# Side-chain changes in a minibinder against a cyclic nucleotide-binding protein

The target was a cyclic nucleotide-binding domain-containing protein from the FCB group of bacteria, and the sequence used may be a single domain of it. The site spanned a helical stretch near the N-terminus and the neighbouring strands and loops.

Target sequence: MFQRLLPRRSLEILKICRPRSFSDREVLFEFGHKSTEMHILLSGALGVNATDGTRIAELFPITSVGEMGVIAGEPRTATVVAHNRASVFDLSKIKLEVLLKKYPDIGFLIYRNVIGLLSERLNNTN

Starting binder, 87 residues: NRIFKLFEKFYPKLSKSSKKIFRKAYKTIMKRFKKDRKKHPDDPEKLKKIAKKVALNLFMLLVALVIADSGLTEEEEEEVLEVLEEL

Here is the predicted structure of the unmutated complex.
């Protein structure tokens, strides 16, 4: 989540959040495809699959997914599939880039929050 | 307090589907909050920090859903900004 952002910047991020729902087994995005949005998982669960179909992670609310490809400007590095009915916020890459140009300091805070989430998941994989 | 007053004002504005999303996420956030509290039973500073984070996350979720459903008036934006400044 976007902790410690200035209030105006937090509100601007909330304005670009779009709720979406995915059915059980529905694909959010596929390996190698263009990264056009990131998601914040609000309910349900997501599976992260390698190219060979191997399950490499499972994500539970509340967390982000697809942010690294959006931030780095790179294709999707995994396939992400909904387990159970999942609800997310979609955040468009294009809209986020507009905000980052207007408020460059948001980029630092977003990276810090993402790094914190990844550190937590790595610690819990044992 | 101001956060509770805005919750009472904004929650009824949510669509049926957005209320469902909020309730499911609320359950998840509260389950995690209870787990985090148990880790620090005698640390009131950490308990305050955890509670403040939970309140912020719930408030931001609520506001994002209201914006998506109906948008905010300029007056409502000011109210949201005042709460965010306090947290």
């Amino acid at each position: 989540m976007f902790q410690r952002l200035l209030p105006r910047r937090s509100l601007e991020i909330l304005k670009i959040c779009r709720p979406r729902s995915f059915s059980d087994r529905e694909v959010l995005f596929e390996f190698g495809h263009k990264s056009t949005e990131m998601h914040i998982l609000l309910s349900g669960a997501l599976g992260v699959n390698a190219t060979d179909g191997t399950r490499i992670a499972e994500l539970f609310p509340i967390t982000s997914v697809g942010e690294m490809g959006v931030i780095a400007g790179e294709p999707r590095t995994a396939t992400v599939v909904a387990h159970n009915r999942a609800s997310v916020f979609d955040l468009s890459k294009i809209k986020l880039e507009v905000l980052l140009k207007k408020y460059p300091d948001i980029g630092f805070l977003i990276y810090r929050n993402v790094i914190g989430l990844l550190s937590e998941r790595l610690n819990n994989t044992n | 307090n101001r956060i509770f007053k805005l919750f009472e004002k904004f929650y009824p504005k949510l669509s049926k589907s957005s209320k469902k999303i909020f309730r499911k996420a609320y359950k998840t956030i509260m389950k995690r909050f209870k787990k985090d509290r148990k880790k620090h039973p005698d640390d009131p500073e950490k308990l305050k920090k955890i509670a403040k984070k939970v309140a912020l996350n719930l408030f931001m979720l609520l506001v994002a859903l209201v914006i998506a459903d109906s948008g905010l008036t300029e007056e409502e934006e000011e109210e949201v900004l005042e709460v965010l400044e306090e947290l």

Every structure and every effect on binding described here came from computational prediction rather than measurement.

At the start, binder helix 2 lay against target L42, S43, P61, I62 and S87. Helix 3 covered target L14, P19 and F89, while helix 4 met target P7, R8, L11 and K15. Each candidate was made from the running best and compared with it. Residues below belong to the binder unless marked as the target's.

## Helix 3 and its flanks

The affinity of the first candidate, A64→V with L65→Y, was estimated to be lower than that of the starting design. V64 kept target L14 and F89 and added C17 and P19, and Y65 also reached target P19. R32 gained a hydrogen bond to the backbone of target P61. These added contacts did not explain the decline.

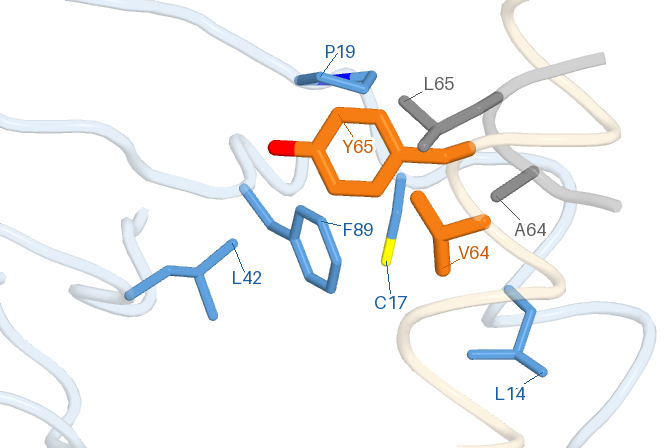
A64→V and L65→Y near target L14, C17, P19 and F89, with old side chains gray, new ones orange and target residues blue. Throughout, dashed lines are the polar contacts of just the one model drawn; only those that persist from model to model count as bonds in the text.

With I21→V, R32→Q, I67→K and L72→H introduced, binding was predicted to weaken sharply. I21 had rested on target L42 and S87, R32 had paired with target E120, and I67 had lain against target L14 and K15. The candidate could not be placed reliably. A lysine beside target K15 may have been repelled, though the other substitutions could have contributed.

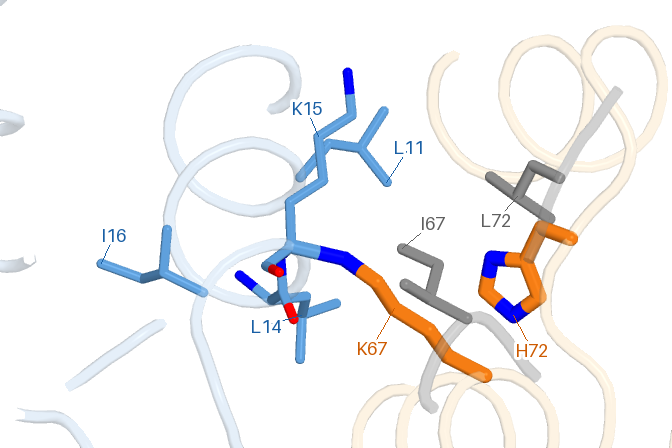
I67→K and L72→H beside target L11, L14 and K15.

Together, I29→A, K49→R, L61→A and L81→K badly hurt predicted binding, and no dependable complex emerged. The alanines shortened side chains that had touched target I62, L42 and F89. Lysine put a positive charge where L81 had nestled among target P7, R8 and L11, plausibly a poor match for that arginine.

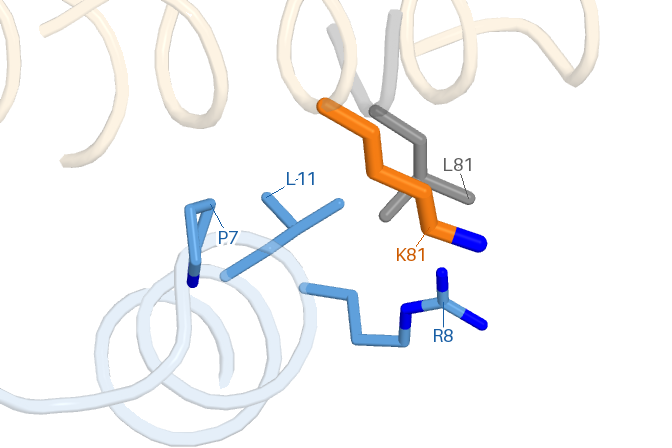
L81→K beside target P7, R8 and L11.

## Helix 4 and the target's helical stretch

There was reason to expect V63→I with E77→Y to make binding much weaker. I63 still touched target L14. Y77 stayed on target L11 and hydrogen-bonded to target E12, and V80 gained contact with target L11, but the glutamate's salt bridges to target R8 and K15 were gone. Losing that charge pairing seemed the likelier cost.

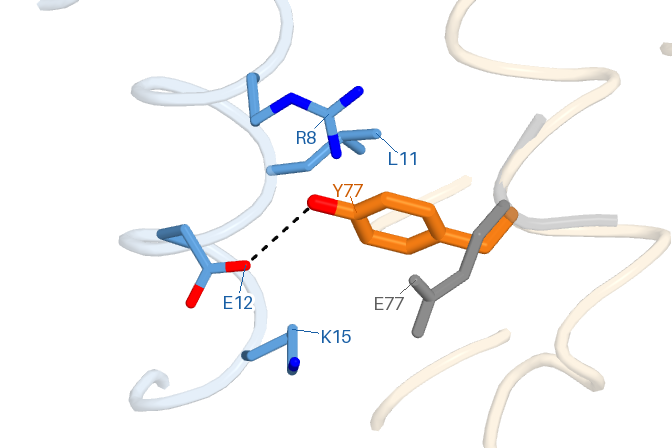
E77→Y among target R8, L11, E12 and K15.

The I67→T, L81→E candidate had an estimated affinity far below that of the running best. Its placement was uncertain, but both substitutions made hydrophobic contacts more polar, one at target L14 and the other at target P7 and L11. Both charges had now fared badly at position 81, hinting at a need for nonpolar surface, although neither was tried alone.

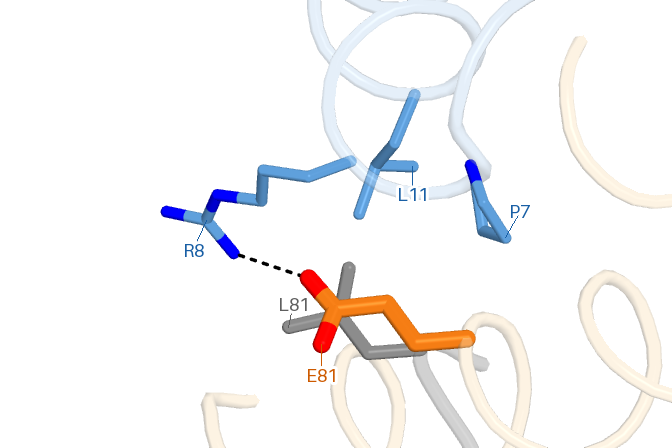
L81→E next to target P7, R8 and L11.

Introducing R32→A, N57→G, I67→L and E77→Q was expected to weaken binding greatly, and left no trustworthy pose. A32 and Q77 lacked the charges that had paired with target E120, R8 and K15. Glycine may also have loosened helix 3.

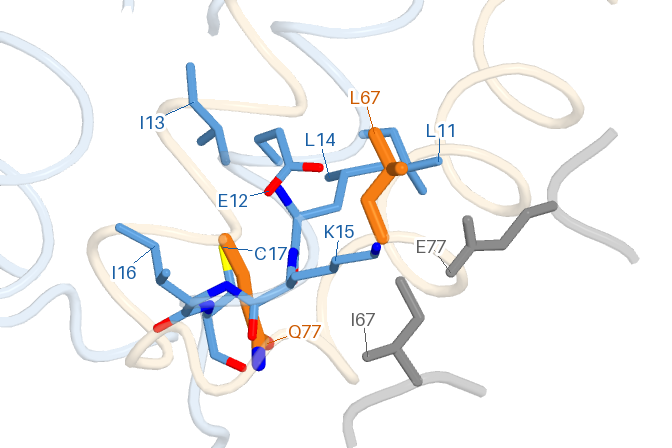
I67→L and E77→Q, laid onto the earlier design's pose, near target L11, L14 and K15.

## The rim and the strand surface

The K24→M and E85→M pair was about neutral for predicted binding. M24 touched target S43 as the lysine had, and M85 took over the glutamate's contact with target P7. Neither contact appeared to depend on charge.

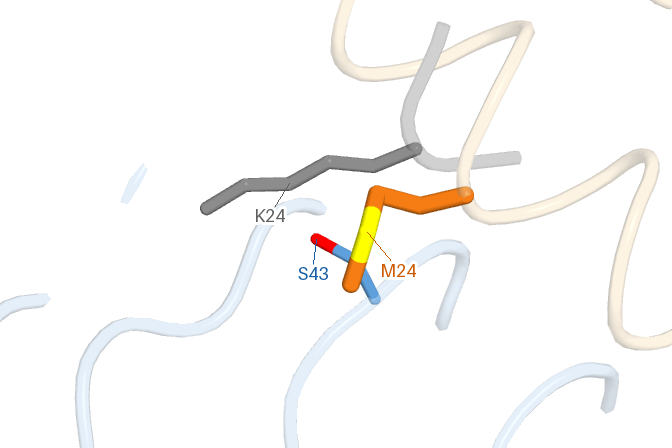
K24→M beside target S43.

K53→Y with L61→Y could be expected to make binding weaker. Position 53 made no lasting contact before or after. Y61 kept target L42 and F89 and added I62, while M60 reached target F2. The aromatic ring may have been too bulky here, though the contacts alone showed no penalty.

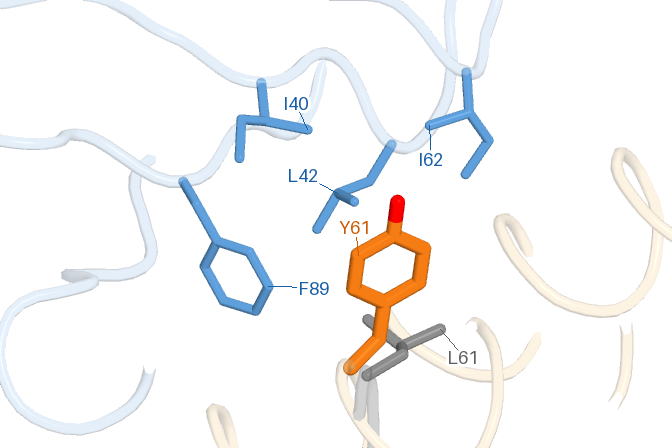
L61→Y among target I40, L42, I62 and F89.

For E77→M with V80→W, estimated affinity fell far below that of the running best, and the binder found no reliable position. Methionine could not replace the salt bridges to target R8 and K15, and tryptophan may have crowded a spot where valine had only grazed target L11.

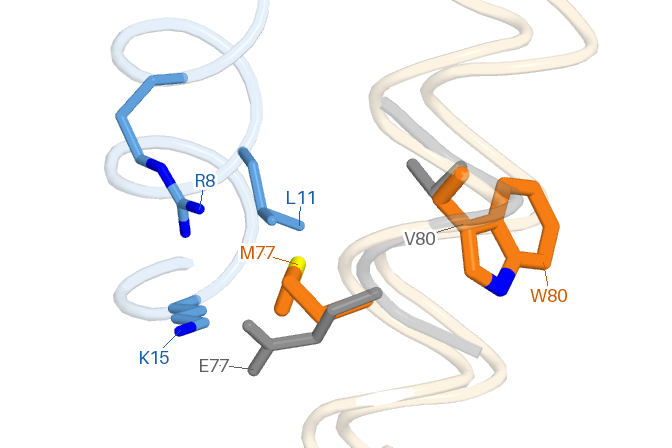
E77→M and V80→W, overlaid on the earlier design's pose, near target R8, L11 and K15.

When K24→D and K53→R were introduced, binding was predicted to improve. D24 only brushed target S43, where the lysine had packed, and A25 now settled against target L42. R53 stayed off the interface. A shorter, acidic side chain at 24 may have helped seat helix 2, but the effects were not separated. Both substitutions were carried forward.

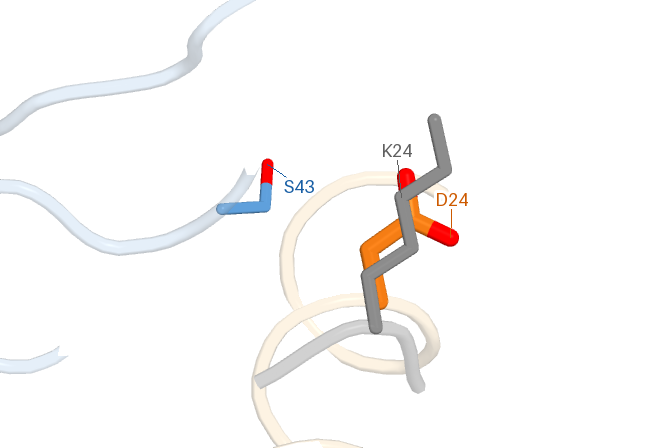
K24→D next to target S43.

## Along the hydrophobic face

The combination of I21→T, A25→G, A68→P and E77→D hurt modelled binding. D77 retained the salt bridge to target K15 and P68 still met target P19. However, T21 and G25 only skimmed target S87 and L42, and A64 lost target L14. Glycine and proline both tend to destabilize helices, which could account for the looser fit.

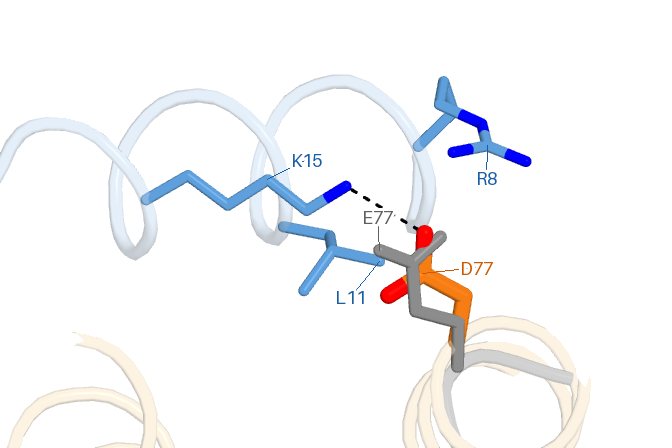
E77→D beside target R8, L11 and K15.

There was reason to expect M60→R, A64→E, L84→M and E85→R to make binding far weaker, and no credible pose was found. L84 and E85 had both touched target P7. The more suspect substitutions were at 60 and 64, which put charges where nonpolar side chains had covered target L14 and F89.

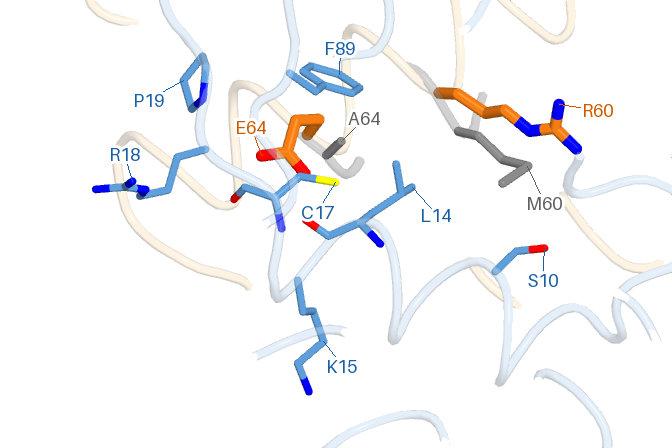
A64→E and M60→R near target L14, C17, P19 and F89.

The affinity of the V63→T, L84→D candidate was estimated to be lower than that of the running best. T63 remained on target L14 and D84 on target P7, but E85 lost its contact with that proline. Aspartate probably made a poorer partner than leucine for the nonpolar ring.

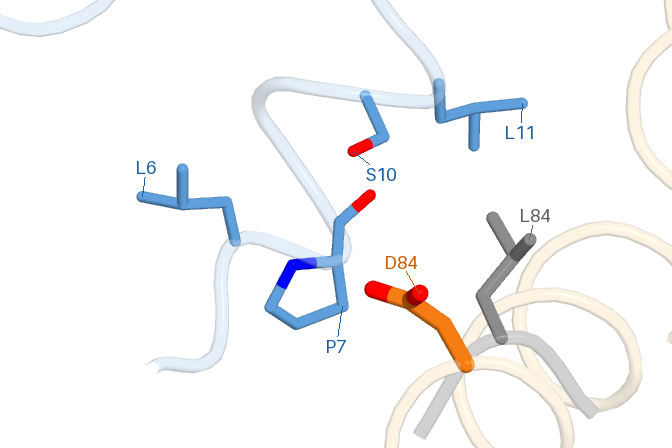
L84→D near target L6, P7, S10 and L11.

With P41→K and L61→V in place, computed binding improved. Position 41 sat in a loop and made no lasting target contact with either residue. V61 kept target F89 but gave up target L42, as did A25, so the contacts offered no clear reason for the gain. This candidate became the running best.

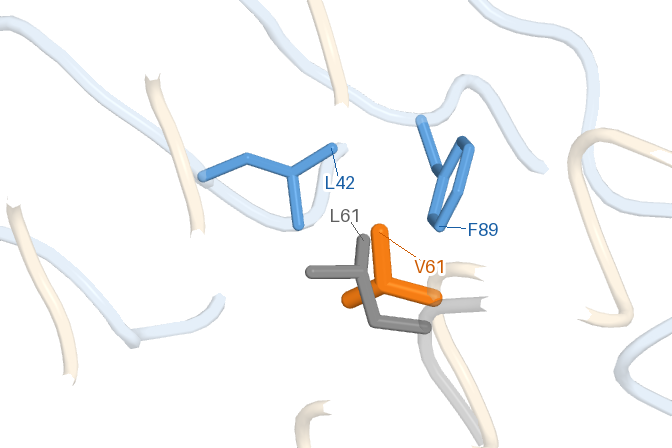
L61→V beside target L42 and F89.

## Around target L14 and F89, and out to the edges

Pairing V63→T with A64→V was roughly neutral for predicted binding. T63 held on to target L14, and V64 added target C17 to the alanine's contacts, while L65 lost target F89. The gain and the loss may have offset each other, and the running best stood.

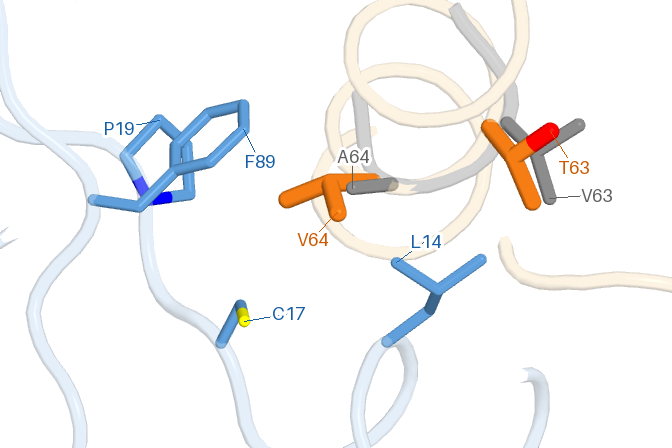
A64→V and V63→T near target L14, C17, P19 and F89.

E8→K, A25→I, L65→Y and L81→V together were expected to make binding weaker. Position 8, in helix 1, stayed off the interface. I25 reached target L42 and S87, and Y65 kept target P19 and F89. V81 let go of target P7 and L11 but kept target R8, whose salt bridge passed from E77 to E78. I21 lost target S87 and A64 lost target L14. Tyrosine at 65 had now appeared in two candidates predicted to be weaker, suggesting that its bulk disturbed helix 3.

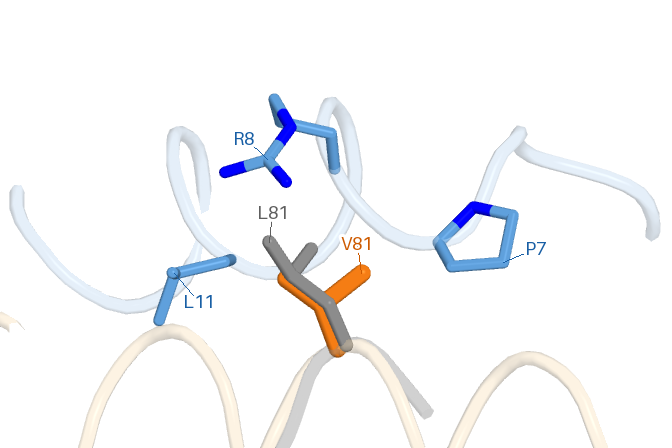
L81→V beside target P7, R8 and L11.

The K20→R, A64→V candidate's estimated affinity was close to that of the running best, and it was not kept. V64 again added target C17 as L65 lost target F89. Unlike the lysine, R20 leaned on target R85, where repulsion between like charges may have cancelled any benefit of the contact.

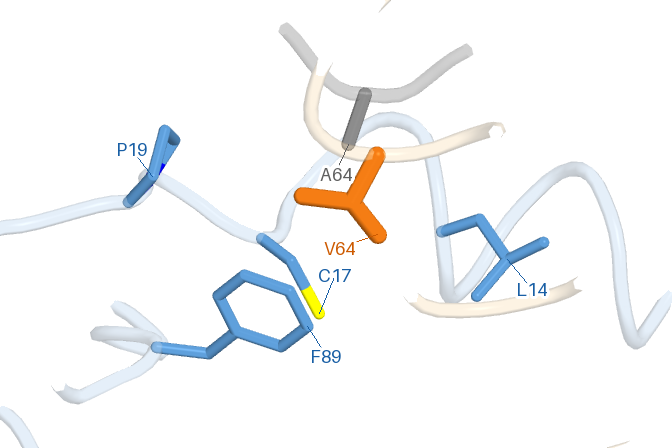
A64→V among target L14, C17, P19 and F89.

Once I21→E, E77→R, L84→F and L87→F were introduced, binding was predicted to weaken severely, and the complex could not be modelled with confidence. I21 had touched target S87 and L84 target P7, while L87 had no lasting partner. Arginine at 77 reversed the charge that had paired with target R8 and K15, making repulsion a plausible cause, though the other substitutions may have added to it.

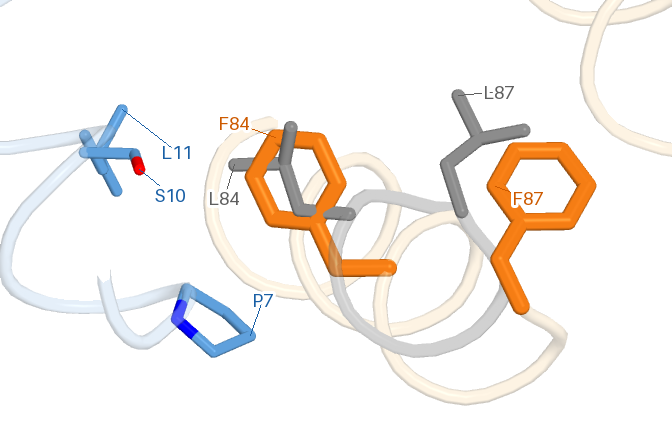
L84→F and L87→F, superimposed on the earlier design's pose, near target P7, S10 and L11.

The set of A25→I, N57→Q, A64→V and L81→V helped predicted binding, and all four were kept. I25 packed against target L42 and S87, where alanine had made little contact. V64 added target C17, Q57 grazed target I62, and V81 retained only target R8. T28 gained target S43 and E78 paired with target R8, while I21, L65 and I67 lost target S87, F89 and L14 respectively. Fuller packing at 25 and 64 may have helped, but I25, V64 and V81 had each appeared earlier without a predicted gain, so no single substitution could take the credit.

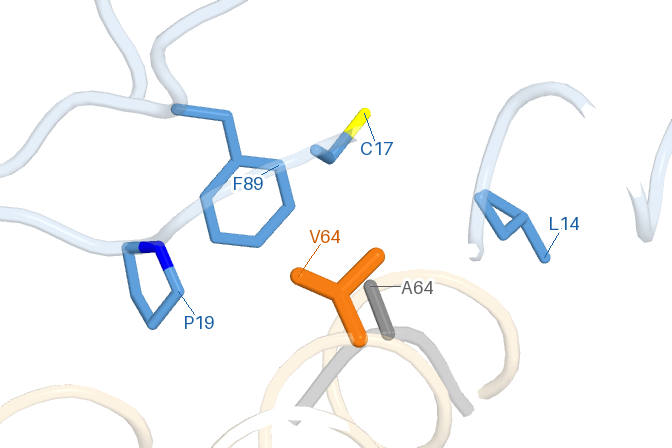
A64→V with target L14, C17, P19 and F89.

## The interface as a whole

That last candidate was the overall best. It carried K24→D, A25→I, P41→K, K53→R, N57→Q, L61→V, A64→V and L81→V, and was predicted to bind far better than the starting design, with a confidently modelled interface.

Final binder: NRIFKLFEKFYPKLSKSSKKIFRDIYKTIMKRFKKDRKKHKDDPEKLKKIAKRVALQLFMVLVVLVIADSGLTEEEEEEVVEVLEEL

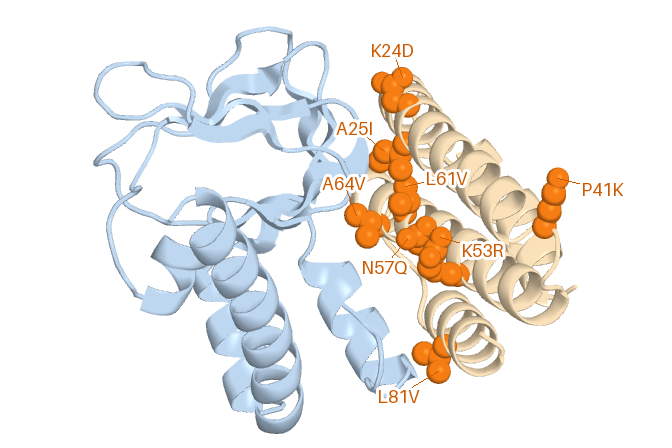
The whole final complex, with the target pale blue, the binder pale orange and the side chains that differ from the start as orange spheres.

The predictions favored a nonpolar helix 3 face of moderate bulk, with M60, V61, V63 and V64 covering target L14, C17 and F89, L65 and A68 on target P19, and I67 against target K15. On helix 4 they favored glutamates opposite the target's basic residues, E77 with target K15 and E78 with target R8, followed by aliphatic side chains at 81 and 84 against target R8 and P7. On helix 2, the best design set I25 on target L42 and S87, laid T28 and R32 on target P61, and paired D24 with target R85. Threonine at 63 and methionine at 85 appeared to be tolerated.

Because substitutions always came in groups, what to avoid remained an inference. Every candidate without an acid at 77 was predicted to bind far more weakly. The predictions also ran against charges at 60, 64, 67, 81 and 84, tyrosine at 61 or 65, and glycine or proline within the contacting helices.